# A minibinder on the helical surface of RghR

The binder covers a patch of short helices and a connecting loop on RghR, an HTH-type transcriptional repressor from Bacillota. Consecutive threonine, lysine, tyrosine and arginine residues run through the patch, flanked by mostly polar side chains.

Target sequence: MSLGQAINKLAEEKNITKYRIAKNSGIPQTTLSEIASGKNLNPTIDTIEKIAKGIGVPVSELMKKAEELD

Starting binder, 94 residues: SLKVKLAADRVIEVVKEYLKGQNYSDKMAEDIYNKLVEAYVKAKKEGRSDFTIADEFLDIIIIAFNGNPNVKPLKEKEADEIYEKSLKIIKEIN

Computed backbone of the complex, before any changes:
């Protein structure tokens, strides 16, 4: 669940809702929710890149945060 | 707890204003309510902020509207209004 935890943590730190992240990412709200909750542990690389862009961080920062929470 | 039920009760009444005149079921409203209660309890247990609670509430509500073909998806302005009203309610109760 470390990627989902990283998304939630970055959202809180940046004061950006998952609704806004999904809109910025161009992905469905449900897709983001399933990843953030840990229901989907295997999102595609393309989806991960879109989420990072939606948060406003490099993919490397998102993945580093996920490793730290792992 | 009474705080959890109060928060969820007040937020569901906000949500119902955006469902007014649409063909939604009591089950839809009940499902939203139960999920709000669960999210509140989980967030409080984990010591999460008022932001996190309001964010989870909005996530639940958006998904419920998008998942019901008889209900129009929320417009951006409506989502913003629900988030701000939810956050205000949560801050008042906490």
């Amino acid at each position: 669940m470390s990627l989902g935890q990283a998304i939630n943590k970055l959202a809180e730190e940046k004061n950006i809702t998952k609704y806004r992240i999904a809109k910025n990412s161009g992905i469905p709200q449900t897709t983001l929710s399933e990843i953030a909750s840990g229901k989907n542990l295997n999102p595609t690389i393309d989806t991960i890149e879109k989420i990072a862009k939606g948060i406003g961080v490099p993919v490397s920062e998102l993945m580093k945060k996920a490793e730290e929470l792992d | 707890s009474l705080k959890v039920k109060l928060a969820a009760d007040r937020v569901i009444e906000v949500v119902k204003e955006y469902l007014k005149g649409q063909n939604y079921s009591d089950k839809m409203a009940e499902d939203i309510y139960n999920k709000l209660v669960e999210a509140y309890v989980k967030a409080k247990k984990e010591g999460r902020s008022d932001f996190t609670i309001a964010d989870e509430f909005l996530d639940i509500i958006i998904i419920a509207f998008n998942g019901n073909p008889n209900v129009k998806p929320l417009k951006e302005k409506e989502a913003d209004e629900i988030y701000e009203k939810s956050l205000k309610i949560i801050k008042e109760i906490n």

At the outset, binder helix 3 lies across target Thr17, Lys18 and Tyr19, reaching Glu12 at one end and Gln29 at the other. Binder helix 4 meets target Thr17, Tyr19 and Arg20. All structures and outcomes here are computed predictions, untested by experiment. Each design is made from the running best, initially the starting binder, and all edits are to the binder.

## 1. p.Arg48Tyr and p.Asp59Thr

Together, p.Arg48Tyr and p.Asp59Thr are predicted to strengthen binding. In a binder loop, position 48 gives up its salt bridge to target Glu12. On helix 3, Asp59 lies against target Lys18 and hydrogen-bonds to Gln29 and Ser33, whereas threonine only grazes them. Meanwhile, binder Asp55 gains packing against target Lys18 and binder Leu58 against target Thr17, although binder Phe51 leaves target Ile16 and Thr17. The helix may sit better, but neither edit can be credited alone. Both carry forward.

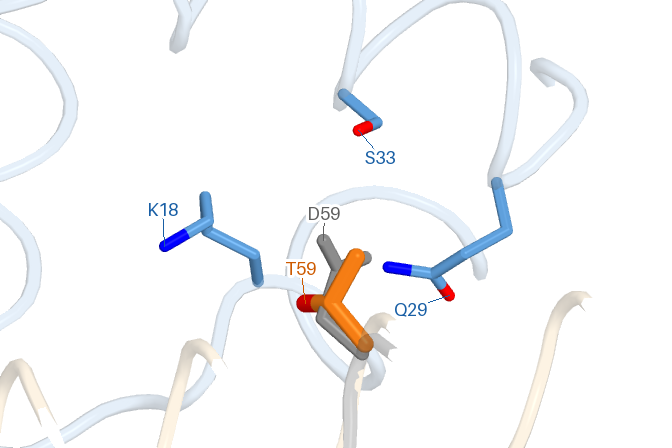
The p.Asp59Thr edit, with the old side chain gray, the new one orange, and target Lys18, Gln29 and Ser33 blue. Throughout, dashed lines are the polar contacts of just the one model drawn; the text follows the consensus of the predictions, so the two can differ.

## 2. p.Glu56Lys

With p.Glu56Lys, computed binding goes down sharply. Glu56 on binder helix 3 forms a salt bridge with target Lys18, while the lysine variant cannot be placed reliably on the target. Repulsion between like charges is the likely cause, and glutamate stays.

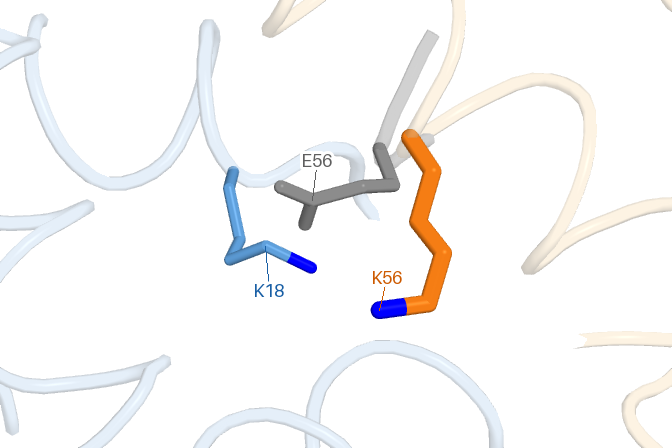
The p.Glu56Lys edit beside target Lys18.

## 3. p.Asp55Tyr and p.Leu58Asn

The design carrying p.Asp55Tyr and p.Leu58Asn is predicted to bind far more weakly. In the running best, binder Asp55 grips target Lys18 through a salt bridge and a hydrogen bond to its backbone, while binder Leu58 rests against target Thr17 and Tyr19. The variant has no dependable binding orientation. Losing either the charge or the nonpolar surface could be responsible, and neither edit is kept.

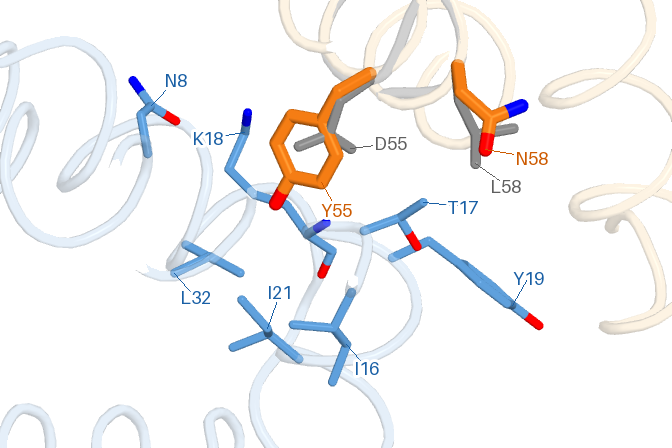
The p.Asp55Tyr and p.Leu58Asn edits, overlaid on the earlier pose near target Thr17, Lys18 and Tyr19.

## 4. p.Asp55His and p.Thr59Asn

Combining p.Asp55His with p.Thr59Asn makes the modelled interaction much weaker. The binder's placement becomes uncertain, so new contacts cannot be read. Histidine, bulkier and largely neutral, probably cannot reproduce aspartate's hold on target Lys18. Binder Thr59 has little contact to lose, but its replacement may also contribute. Both edits are dropped.

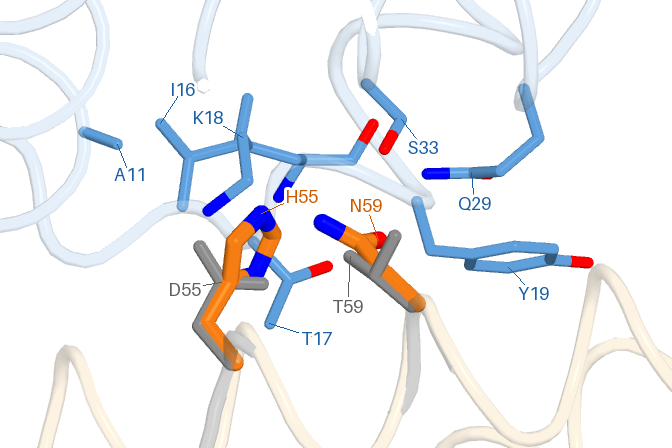
The p.Asp55His and p.Thr59Asn edits, overlaid on the earlier pose near target Thr17, Lys18, Gln29 and Ser33.

## 5. p.Phe51Tyr

The edit p.Phe51Tyr is predicted to weaken binding. Early in binder helix 3, phenylalanine lies against target Ala11, Glu12 and Asn15, whereas tyrosine merely brushes Glu12. The site seems to accommodate the added hydroxyl poorly, and phenylalanine remains.

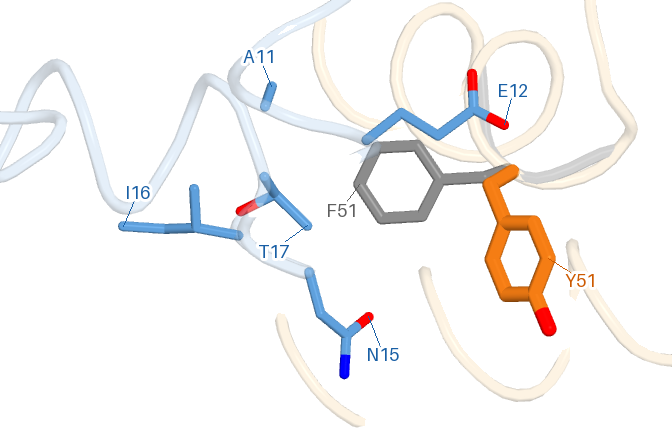
The p.Phe51Tyr edit with target Ala11, Glu12 and Asn15.

## 6. p.Leu58Tyr

After p.Leu58Tyr, the modelled interaction gets much weaker. Like leucine, tyrosine contacts target Thr17 and Tyr19. On binder helix 4, however, Ala79 loses target Tyr19, and Asp80 loses its salt bridge to target Arg20. The larger side chain may wedge that helix away from the target. Leucine is retained.

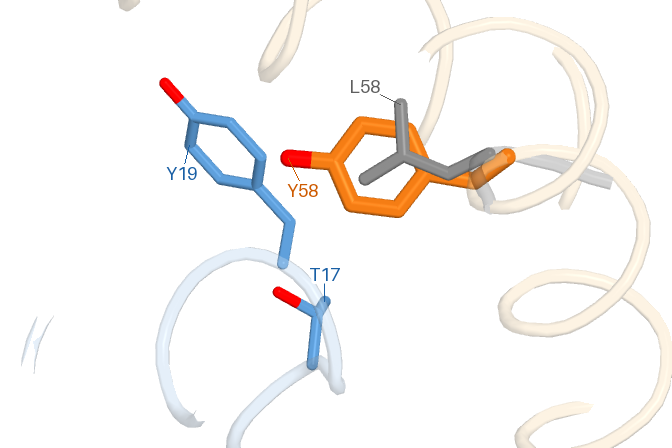
The p.Leu58Tyr edit beside target Thr17 and Tyr19.

## 7. p.Ile63Leu and p.Ala79Leu

Computed binding goes down steeply with p.Ile63Leu and p.Ala79Leu. Binder position 63 still meets target Gln29 and Thr30, and position 79 still meets target Tyr19. Binder Thr59 gains a hydrogen bond to target Gln29, but binder Leu58 and Asp80 lose target Tyr19 and Arg20, respectively. Crowding at position 79 is plausible, though the edits are not separated. Neither is kept.

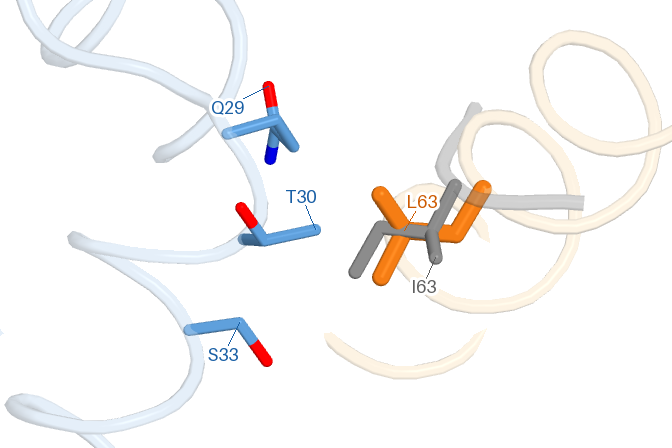
The p.Ile63Leu edit with target Gln29, Thr30 and Ser33.

## 8. p.Phe51Leu

On its own, p.Phe51Leu is predicted to weaken binding greatly. Leucine keeps contact with target Glu12 but loses Ala11 and Asn15, and a new hydrogen bond from binder Thr52 to target Glu12 does not compensate. A broad, flat ring appears to cover this surface better than a smaller, branched side chain. The running best stands.

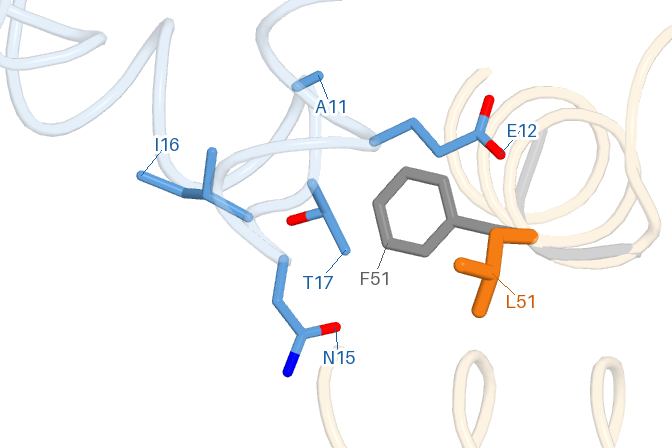
The p.Phe51Leu edit near target Ala11, Glu12 and Asn15.

## 9. p.Ile62Ala

The p.Ile62Ala design is predicted to bind more tightly. On binder helix 3, isoleucine touches target Tyr19 and Gln29, while alanine keeps only Tyr19. The backbone of binder Leu74, in a loop, now hydrogen-bonds to that tyrosine. Removing bulk may let the ring settle within reach of the loop. This design becomes the running best.

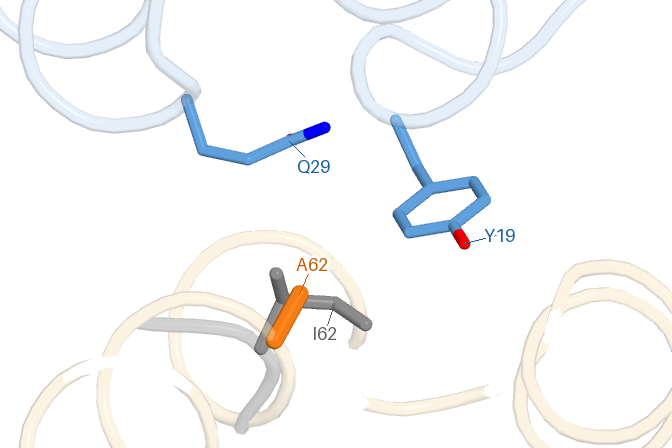
The p.Ile62Ala edit with target Tyr19 and Gln29.

## 10. p.Lys75Ser

With p.Lys75Ser, computed binding is essentially unchanged. Lysine and serine alike only skim target Tyr19 from this binder loop, suggesting that neither length nor charge matters much here. The edit is not carried forward.

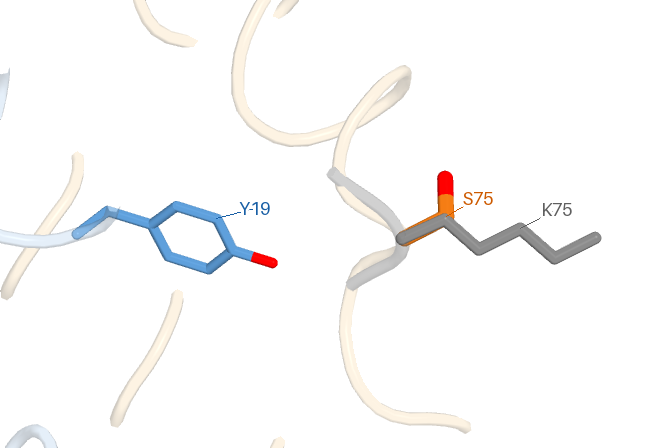
The p.Lys75Ser edit near target Tyr19.

## 11. p.Asp55Pro

Introducing p.Asp55Pro makes the modelled interaction far weaker. No reliable arrangement of the complex emerges. Proline removes the carboxylate that holds target Lys18 and may also distort binder helix 3, so either effect could explain the result. Aspartate stays.

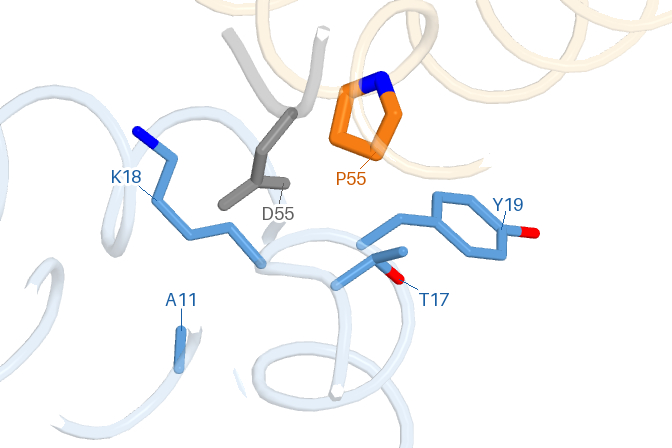
The p.Asp55Pro edit with target Ala11, Thr17, Lys18 and Tyr19.

## 12. p.Phe51Asn and p.Glu76Leu

The pair p.Phe51Asn and p.Glu76Leu is predicted to weaken binding severely. Of the phenylalanine's partners, asparagine retains only target Glu12. On binder helix 4, Leu76 touches target Tyr19 and Arg20 but cannot form glutamate's salt bridge to Arg20. Both the lost ring and the lost charge may matter, and both edits are set aside.

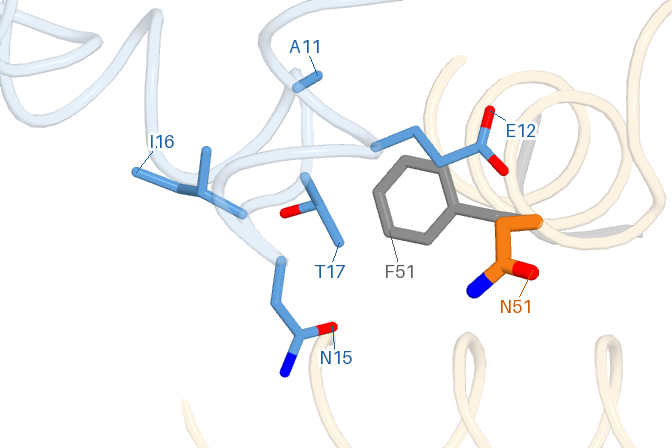
The p.Phe51Asn edit beside target Ala11, Glu12 and Asn15.

## 13. p.Ile63Val and p.Tyr83Glu

A design with p.Ile63Val and p.Tyr83Glu is predicted to bind more weakly. Binder position 63 still contacts target Gln29 and Thr30, and position 83, on helix 4, still contacts target Thr17. These unchanged partners do not explain the decline, although both replacements offer less nonpolar surface. Neither is adopted.

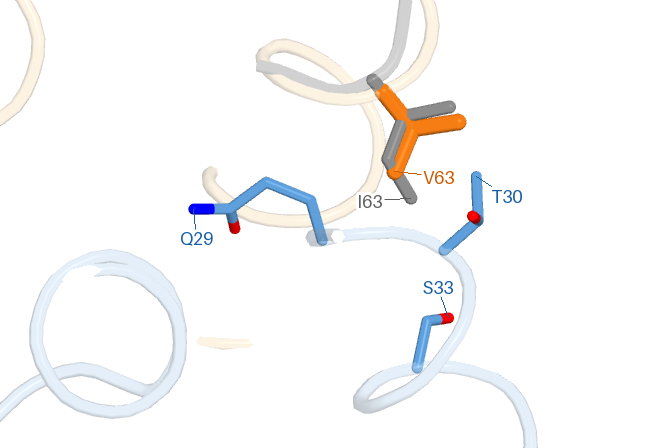
The p.Ile63Val edit with target Gln29, Thr30 and Ser33.

## 14. p.Glu56Asp

Computed binding goes up with p.Glu56Asp. The shorter acid preserves the salt bridge to target Lys18, and Lys42 on binder helix 2 gains a hydrogen bond to the backbone of target Ser37. Making the same charge pair with less reach may draw the surfaces together. The edit joins the running best.

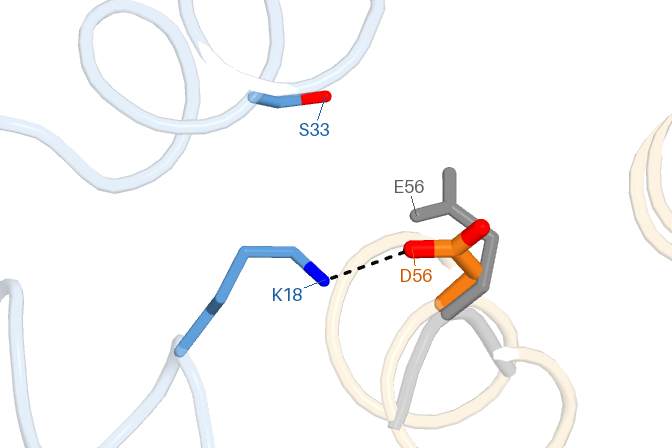
The p.Glu56Asp edit near target Lys18 and Ser33.

## 15. p.Phe51Leu and p.Ala79Met

The modelled interaction gets much weaker with p.Phe51Leu and p.Ala79Met. Leucine again reaches only target Glu12. Binder Met79 keeps alanine's contact with target Tyr19, but binder Ala62 and Leu74 lose theirs. Binder Glu76 gains contact with that tyrosine and a salt bridge to target Lys23, without rescuing the design. Since p.Phe51Leu is costly alone in design 8, methionine's share is uncertain. Both edits are discarded.

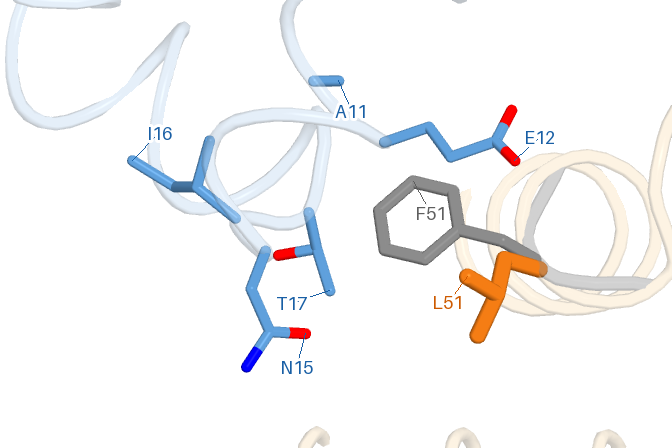
The p.Phe51Leu edit with target Ala11, Glu12 and Asn15.

## 16. p.Leu36Met

The edit p.Leu36Met leaves predicted binding about the same. Neither side chain makes lasting contact with the target from this position on binder helix 2. A new contact between binder Tyr48 and target Asn8 brings no evident benefit, and leucine stays.

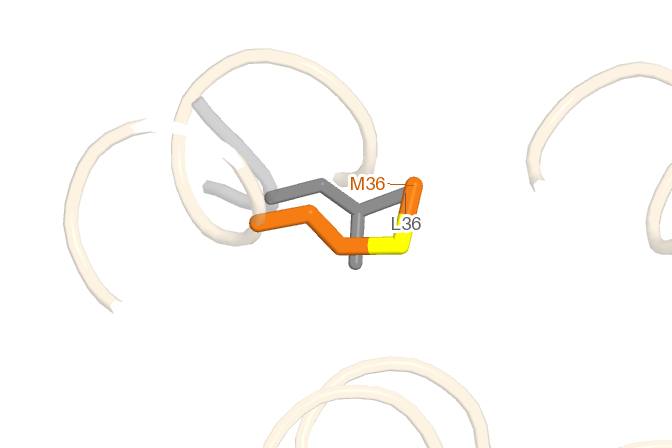
The p.Leu36Met edit, with no target residue close enough to be drawn.

## 17. p.Leu58Phe

With p.Leu58Phe, the design is predicted to bind far more weakly. Phenylalanine keeps target Tyr19 but loses Thr17. Binder Ala62 and Leu74 also part from target Tyr19, and binder Asp80 from target Arg20. New packing of binder Lys42 against target Ser37 and a salt bridge from binder Glu76 to target Lys23 do not offset this. As in design 6, a ring seems to crowd the site, and the edit is dropped.

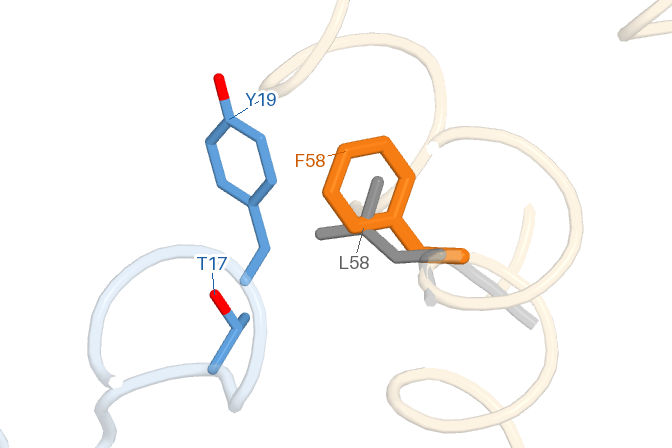
The p.Leu58Phe edit beside target Thr17 and Tyr19.

## What the predictions favor on RghR

The best of the series is design 14, which carries p.Arg48Tyr, p.Glu56Asp, p.Asp59Thr and p.Ile62Ala. It is predicted to bind far more tightly than the starting binder.

Final sequence: SLKVKLAADRVIEVVKEYLKGQNYSDKMAEDIYNKLVEAYVKAKKEGYSDFTIADDFLTIIAIAFNGNPNVKPLKEKEADEIYEKSLKIIKEIN

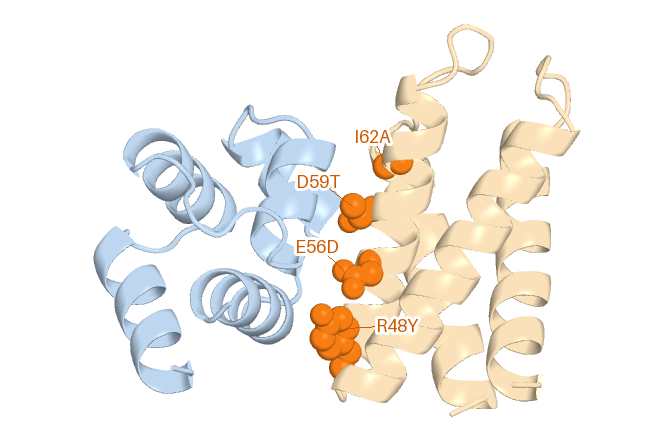
The final complex, with the target pale blue, the binder pale orange and side chains that differ from the start as orange spheres.

The predictions favor acids facing the target's basic residues. Binder Asp55 engages both the charge and the backbone of target Lys18, and at binder position 56 aspartate ranks above glutamate and far above lysine. Binder Glu76 and Asp80 pair with target Arg20. Designs that lose either bridge fare poorly, although none isolates its contribution.

Around target Tyr19, modest nonpolar side chains do best: leucine at binder position 58, alanine at 62 and, on the evidence of paired edits only, alanine at 79. This arrangement appears to leave room for the tyrosine to hydrogen-bond to the binder backbone at Leu74. Over target Ala11, Glu12 and Asn15, the preference is for phenylalanine at binder position 51. Binder Ile63 and Tyr83 are reasonable to retain, while the edits tried at 36 and 75 make little difference.

The changes to avoid, by these predictions, are a positive charge at binder position 56, loss of aspartate at 55, a smaller or more polar residue at 51, and an aromatic ring at 58 or other added bulk that crowds target Tyr19.